# Binder changes at the interface with phage gp6-like head-tail connector protein

The target is phage gp6-like head-tail connector protein from Listeria.

Target sequence: MEIEVIKNHLKVEHEFDDALISQIYLPTAQSEIKGAVTFQDDNSFFENRPTFNTAVLLLLGHYYENRKATSLNNMNEIPFGVDSLIQRLRGEYSKWKLDNSTQE

Starting minibinder sequence: NIIELLMKYFKKFLKIAKEEPDGDKIILKEIAKLVKSGEVSKKVGILLIESAISDYWSMWRMAKKRNSKKAKELKKKVDFMKKVVKKAQ

All structures and effects on binding described here are computed, and none has been tested at the bench.

## Helix 1 and the contacts around target F39

Step 1 makes the change I2E in the starting design, which is the first parent. Assuming the binder acquires it, the complex is predicted to be far less stable. Binder I2, at the start of helix 1, only grazes target L98, and the variant has no reliable placement on the target. A charged glutamate may be a poor neighbor for a leucine, but so light a contact does not explain so large a loss.

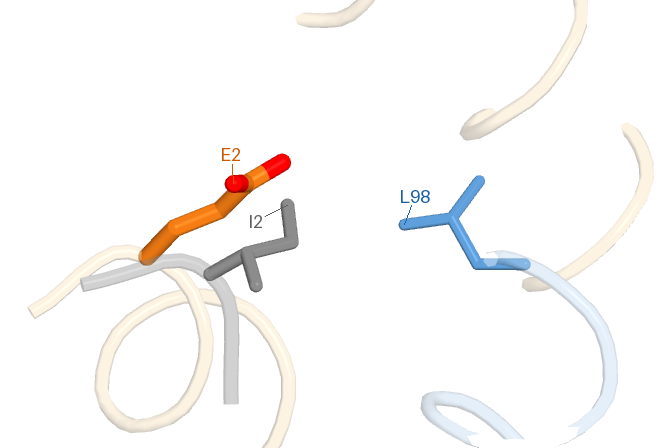
I2E near target L98, with the variant laid onto the parent's pose, the old side chain in gray, the new one in orange and the target residue in blue. The close-ups each come from a single predicted structure, whose polar contacts are dashed; a bond that most other predictions lack is treated as absent in the text.

Step 2 combines I53W and K65N. What the pair does to predicted binding, relative to the parent, is reduce it sharply. In the parent, I53 on helix 3 rests against target F39, and K65 in a loop forms a salt bridge with target E32. The variant's pose is too uncertain to read. Tryptophan may crowd the phenyl ring, and neutral asparagine cannot keep a salt bridge, so either change could contribute.

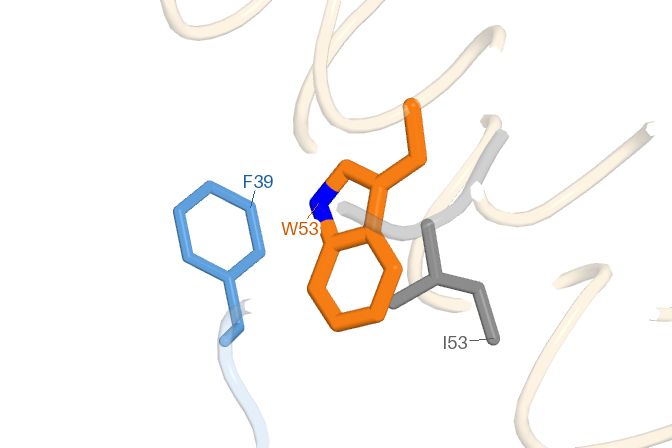
I53W beside target F39.

In step 3, the variant with I3Q, E50Y and I53F, modeled recognition of the target is far poorer than in the parent. Binder I3 originally lies against target K95, while binder E50 and I53 both meet target F39, and E50 also pairs with target K97. No dependable pose emerges for the variant. Plausible costs include the lost charge pair and two new rings competing for room at one phenylalanine.

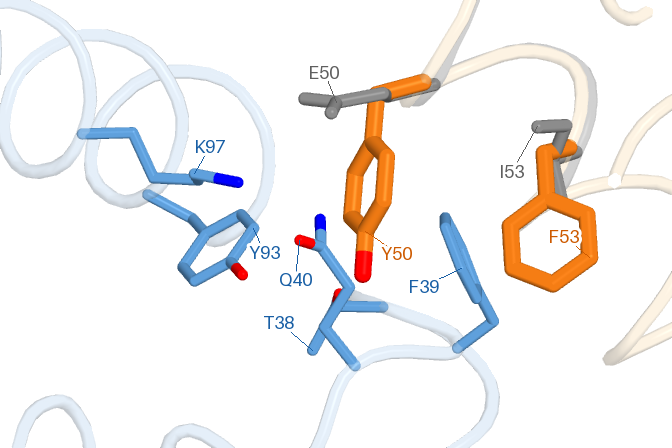
E50Y and I53F laid onto the parent's pose, with target T38, F39, Q40, Y93 and K97.

Step 4 is K82A alone. With this change, the complex is expected to be much less stable. Binder K82 reaches from helix 4 to target F39, and the alanine variant cannot be placed with confidence. Lysine has a long hydrocarbon stem that can cover an aromatic ring, and alanine is probably too short to do so. The starting design remains the parent.

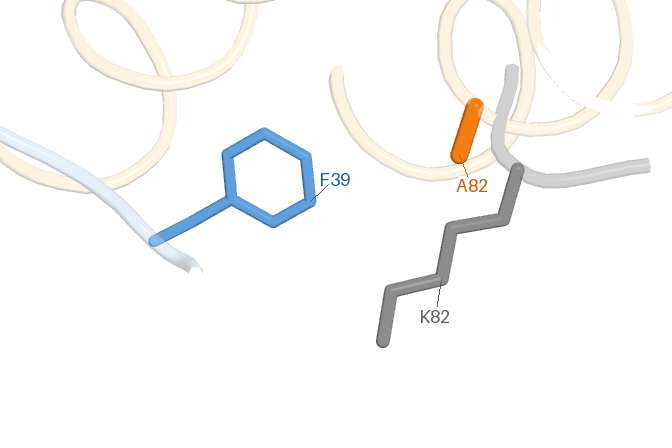
K82A beside target F39.

## Helices 1 and 3 along the target's backbone and side chains

Step 5 introduces S58N on helix 3. Its effect on predicted binding is to improve it. Binder S58 only brushes target G35 and A36, whereas N58 hydrogen-bonds to the backbone of both and sits against A36. Nearby, binder R61 trades a hydrogen bond to the backbone of target S31 for one to that of G35. Glycine and alanine leave the main chain accessible, and the longer amide seems to reach it where serine falls short. This variant becomes the parent.

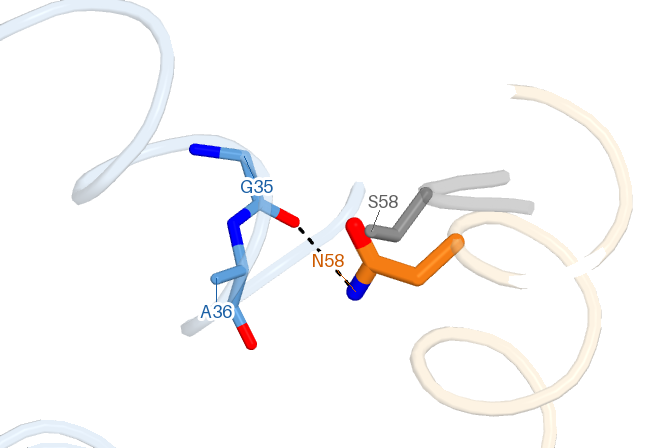
S58N with target G35 and A36.

In step 6, with I2E and K43H, predicted recognition is poorer than in the new parent. Both original side chains make only glancing contacts: binder I2 with target L98, and binder K43 on helix 3 with target L98, S101 and T102. The variant gives no trustworthy pose. I2E is already unfavorable alone in step 1, so this result says little about the histidine.

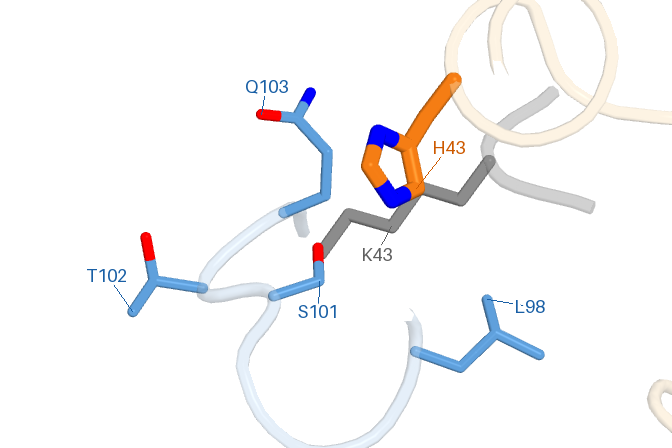
K43H with target L98, S101, T102 and Q103.

Step 7 is I53Y. If the binder takes this change, the modeled complex is less stable. Tyrosine still meets target F39, and binder I3, M7 and L47 gain contacts with target E92, R88 and S94, respectively. However, binder S54 loses its hydrogen bond to the backbone of target F39, and binder R61 lets go of target G35. The larger ring may shift helix 3 out of its close fit, which would agree with the losses in variants carrying tryptophan or phenylalanine here.

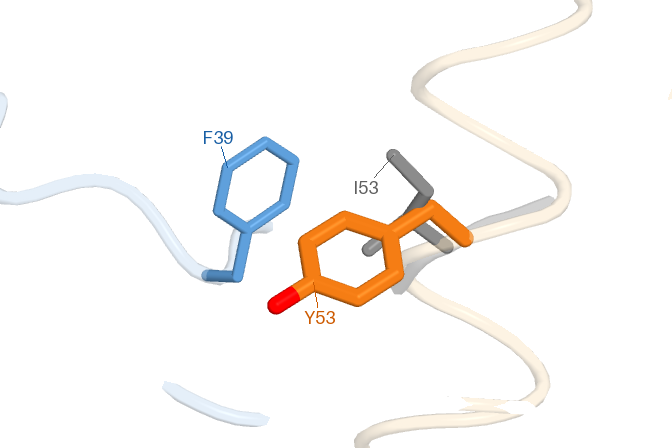
I53Y beside target F39.

Step 8 pairs F10Q with S54V. What they do to computed binding is improve it. On helix 1, binder F10 simply leans on target S94, while Q10 hydrogen-bonds to S94 and to the backbone of target R90 and G91, and also lies against R90. An amide appears well suited to these polar groups.

Binder V54 gives up the serine's hydrogen bond to the backbone of target F39 and nestles against target V37, T38 and F39. Elsewhere, binder E4 gains a salt bridge with target R88, while binder R61 loses its hold on target G35. The step does not separate the two changes, and both are carried forward.

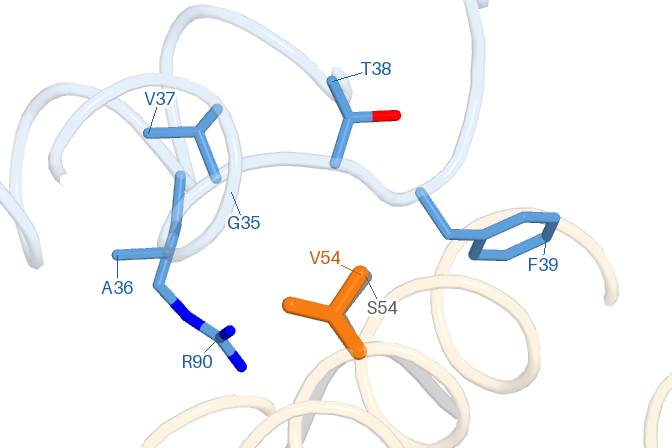
S54V with target G35, A36, V37, T38, F39 and R90.

In step 9, the variant with I3L, V54S and V85L, predicted recognition is improved over the parent. Binder I3 touches target R88, G91, E92 and K95, and L3 keeps only G91 and E92. Binder S54 recovers its hydrogen bond to the backbone of target F39. Position 85, on binder helix 4, makes no lasting target contact with either side chain.

Binder E50 also regains its salt bridge with target K97, as binder E4 loses the one with target R88. The restored polar contacts may help, but the gain belongs to the three changes together, and all pass into the new parent.

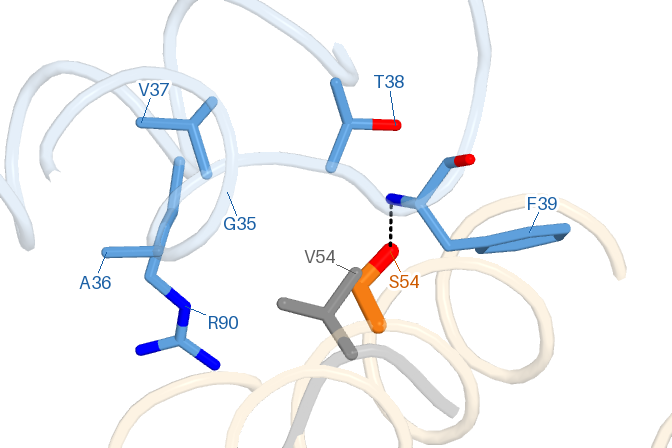
V54S with target G35, A36, V37, T38, F39 and R90.

## Around target K97, R90 and F39

Step 10 brings E50F and R66N. Assuming the binder acquires both, the complex is predicted to be less stable. Binder E50 pairs with target K97 in the parent, but the variant docks differently, with F50 against target F16. Binder loop position 66 has no consistent target contact before or after. Exchanging a charge pair for a hydrophobic ring may remove something that holds helix 3 in register, although R66N could have an indirect effect.

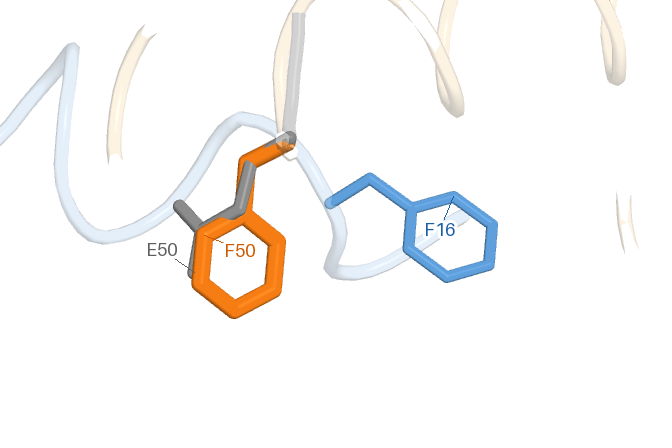
E50F near target F16, with the parent laid onto the new pose.

Step 11 makes L14D on helix 1. What it does to predicted binding is essentially nothing. Binder L14 scarcely reaches target R90, whereas D14 forms a salt bridge with it, and the backbone of binder S51 gains a hydrogen bond to the same arginine. That arginine already has a partner in binder D55, and a further charge pair may only repay the cost of shedding water. The parent keeps L14.

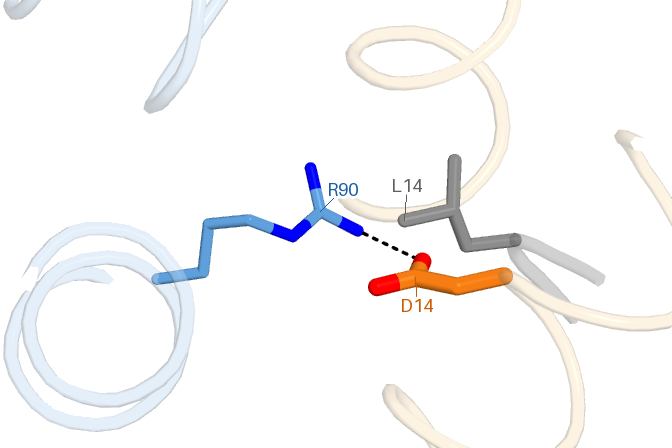
L14D beside target R90.

In step 12, with I53F and S54V, modeled recognition is poorer than in the parent. Both new side chains touch target F39, but binder position 54 loses its hydrogen bond to that residue's backbone and its contact with target T38. Binder K82 also comes away from target F39, and binder R61 from target G35. New contacts elsewhere, including a hydrogen bond from binder N58 to the backbone of target A36, apparently do not make up for the disturbed fit.

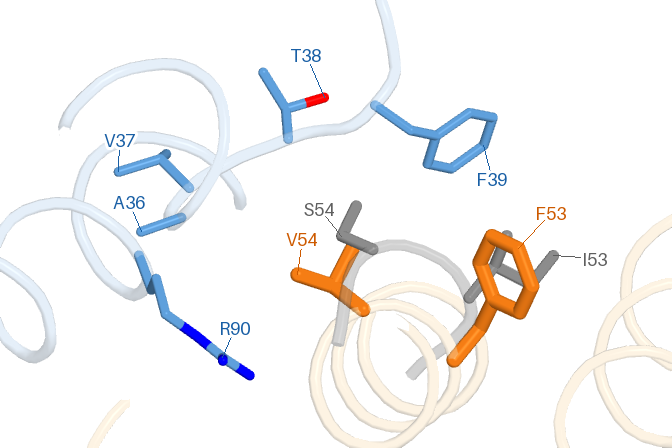
S54V and I53F with target A36, V37, T38, F39 and R90.

Step 13 puts L47Q and S51L on helix 3. With both in place, the complex is expected to be far less stable. Binder L47 spans target S94, K97 and L98, and Q47 keeps only the latter two. Binder S51 skims target R90 and S94, while the larger L51 presses against R90.

Binder Q10 shifts its hydrogen bonds from target S94 and the R90 backbone to target Q87. The leucine may take up room that this polar network needs, and glutamine is probably a weaker partner for target L98, but neither effect is isolated.

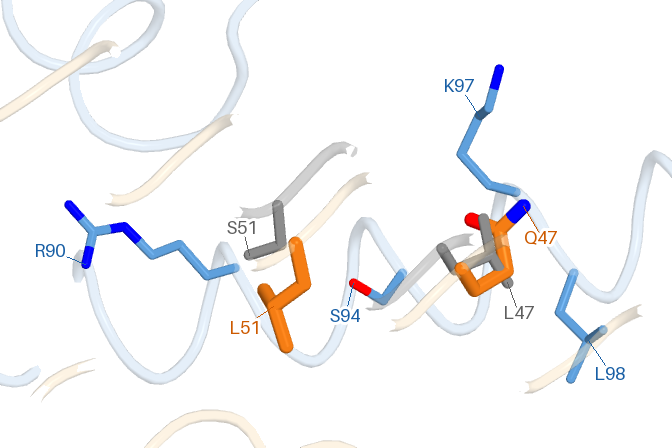
L47Q and S51L with target R90, S94, K97 and L98.

Step 14 combines I53W, D55W and R66K. Their effect on computed binding is a large reduction. Binder W53 still touches target F39, W55 lies against target R90 in place of the aspartate's salt bridge, and binder position 66 again has no steady partner. Binder S54 loses both its contact with target T38 and its hydrogen bond to the F39 backbone. Two bulky rings flanking this serine may keep it from seating, on top of the lost charge pair.

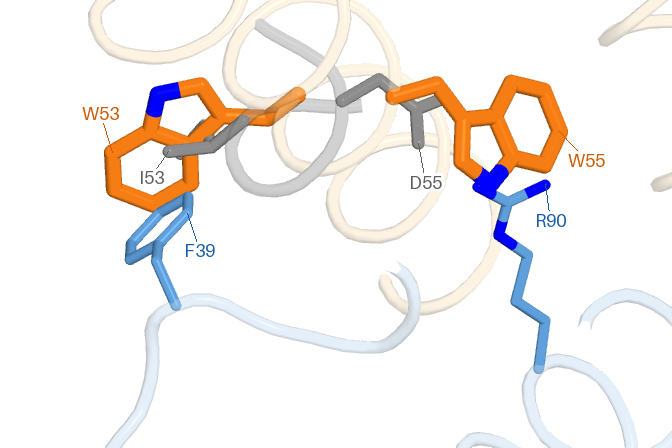
I53W and D55W with target F39 and R90.

## Target E32 to F39 and the flanking contacts

In step 15, the variant with L6Q, S51Q and R61T, predicted recognition is far poorer than in the parent. Binder L6 normally covers target S94 and K95, and binder S51 sits lightly by target R90 and S94. Binder R61 forms a salt bridge with target E32 and lies over G35. Threonine has neither the charge nor the reach of arginine, and the glutamines add polarity at one site and bulk at another. With no reliable pose for the variant, these remain possible causes.

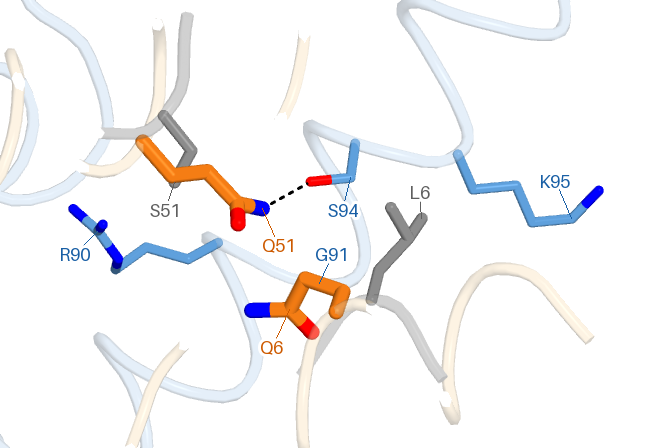
L6Q and S51Q with target R90, G91, S94 and K95.

Step 16 makes M7N, W57Y and N58F. If the binder takes all three, the modeled complex is less stable. Binder M7 rests on target R88, while the shorter N7 only brushes target Q87 and G91. Binder W57 bridges target G35 and F39, but Y57 reaches only F39. Binder F58 touches target A36 and I78 where asparagine touches G35 and A36, and binder R61 also leaves G35. Uncovering this glycine, which lets side chains approach the target helix closely, may account for part of the loss.

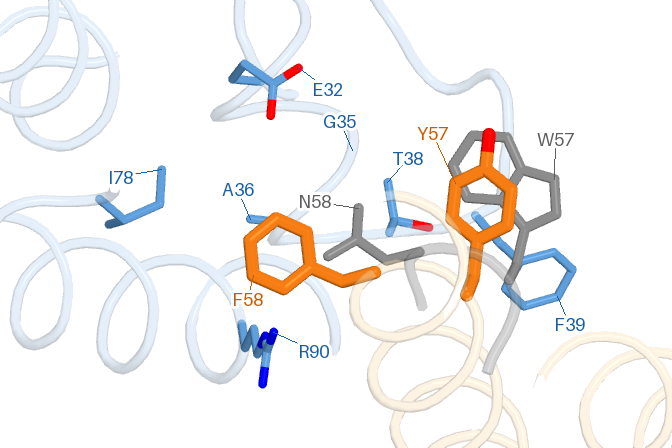
N58F and W57Y with target E32, G35, A36, T38, F39, I78 and R90.

Step 17 pairs K43F with W57N. What the pair does to predicted binding is reduce it greatly. In the parent, K43 lies along target L98 and W57 covers target G35 and F39. The variant adopts another pose, with F43 against target Q23 and I24 and N57 against target F16. A small amide cannot replace the broad face of tryptophan, and the new phenyl ring may favor another surface, so either could drive the move.

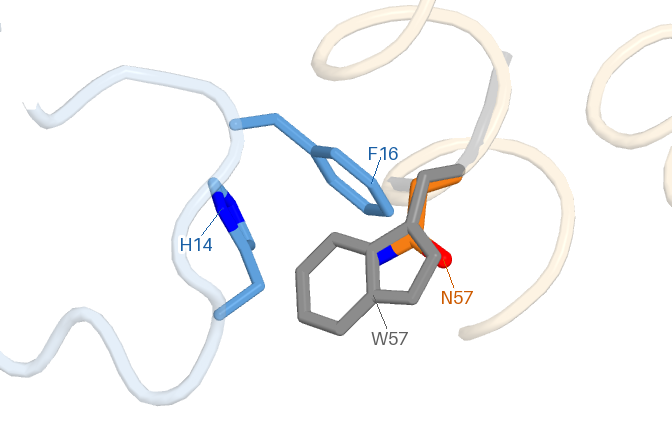
W57N near target H14 and F16, with the parent laid onto the new pose.

In step 18, with S54V alone, computed recognition is poorer than in the parent. Valine touches target V37, T38 and F39, and binder V44, S51 and N58 gain contacts, but the serine's hydrogen bond to the backbone of target F39 is gone. That bond appears to be worth more than the added packing. This suggests that F10Q supplies the gain in step 8 and that restoring serine helps in step 9, although the surrounding sequence differs between these steps.

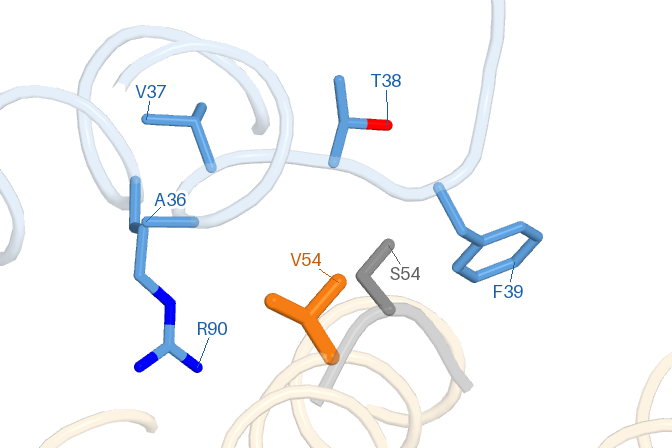
S54V with target A36, V37, T38, F39 and R90.

## The whole interface

The best design overall is the variant from step 9, which differs from the start by I3L, F10Q, S58N and V85L. It is predicted to bind far better than the starting design, and its interface is modeled with confidence.

Final sequence: NILELLMKYQKKFLKIAKEEPDGDKIILKEIAKLVKSGEVSKKVGILLIESAISDYWNMWRMAKKRNSKKAKELKKKVDFMKKVLKKAQ

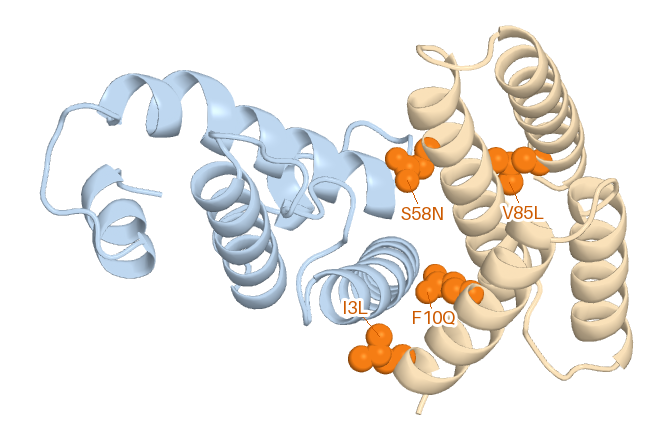
The final complex, with the target in pale blue, the binder in pale orange and the side chains that differ from the start as orange spheres.

The predictions favor a binder whose helix 3 fits closely around target G35 to F39. On the binder, that means isoleucine rather than an aromatic ring at 53, a serine at 54 to hydrogen-bond to the target backbone, and a long side chain such as lysine at 82 on helix 4. Asparagine is preferred to serine at 58, though in the final model it packs against target G35 and A36 without its earlier hydrogen bonds. Each of these preferences rests on a single change. The case for a broad tryptophan at 57 comes only from combined changes.

Combined changes also suggest keeping the charges of binder E50, D55 and R61, which pair with target K97, R90 and E32, respectively. Along the target helix from R88 to L98, the favored design offers nonpolar side chains at binder positions 2, 3, 6, 7 and 47, a lysine at 43, a hydrogen-bonding glutamine at 10 and a small residue at 51.

The predictions disfavor glutamate at binder position 2, aromatic rings at 53, valine at 54 and alanine at 82, as well as combinations that enlarge 51, shrink 57 or remove the salt bridges of helix 3. Extra contacts alone are not enough: added packing at 54 comes with weaker predicted binding, and an added salt bridge at 14 leaves it about the same.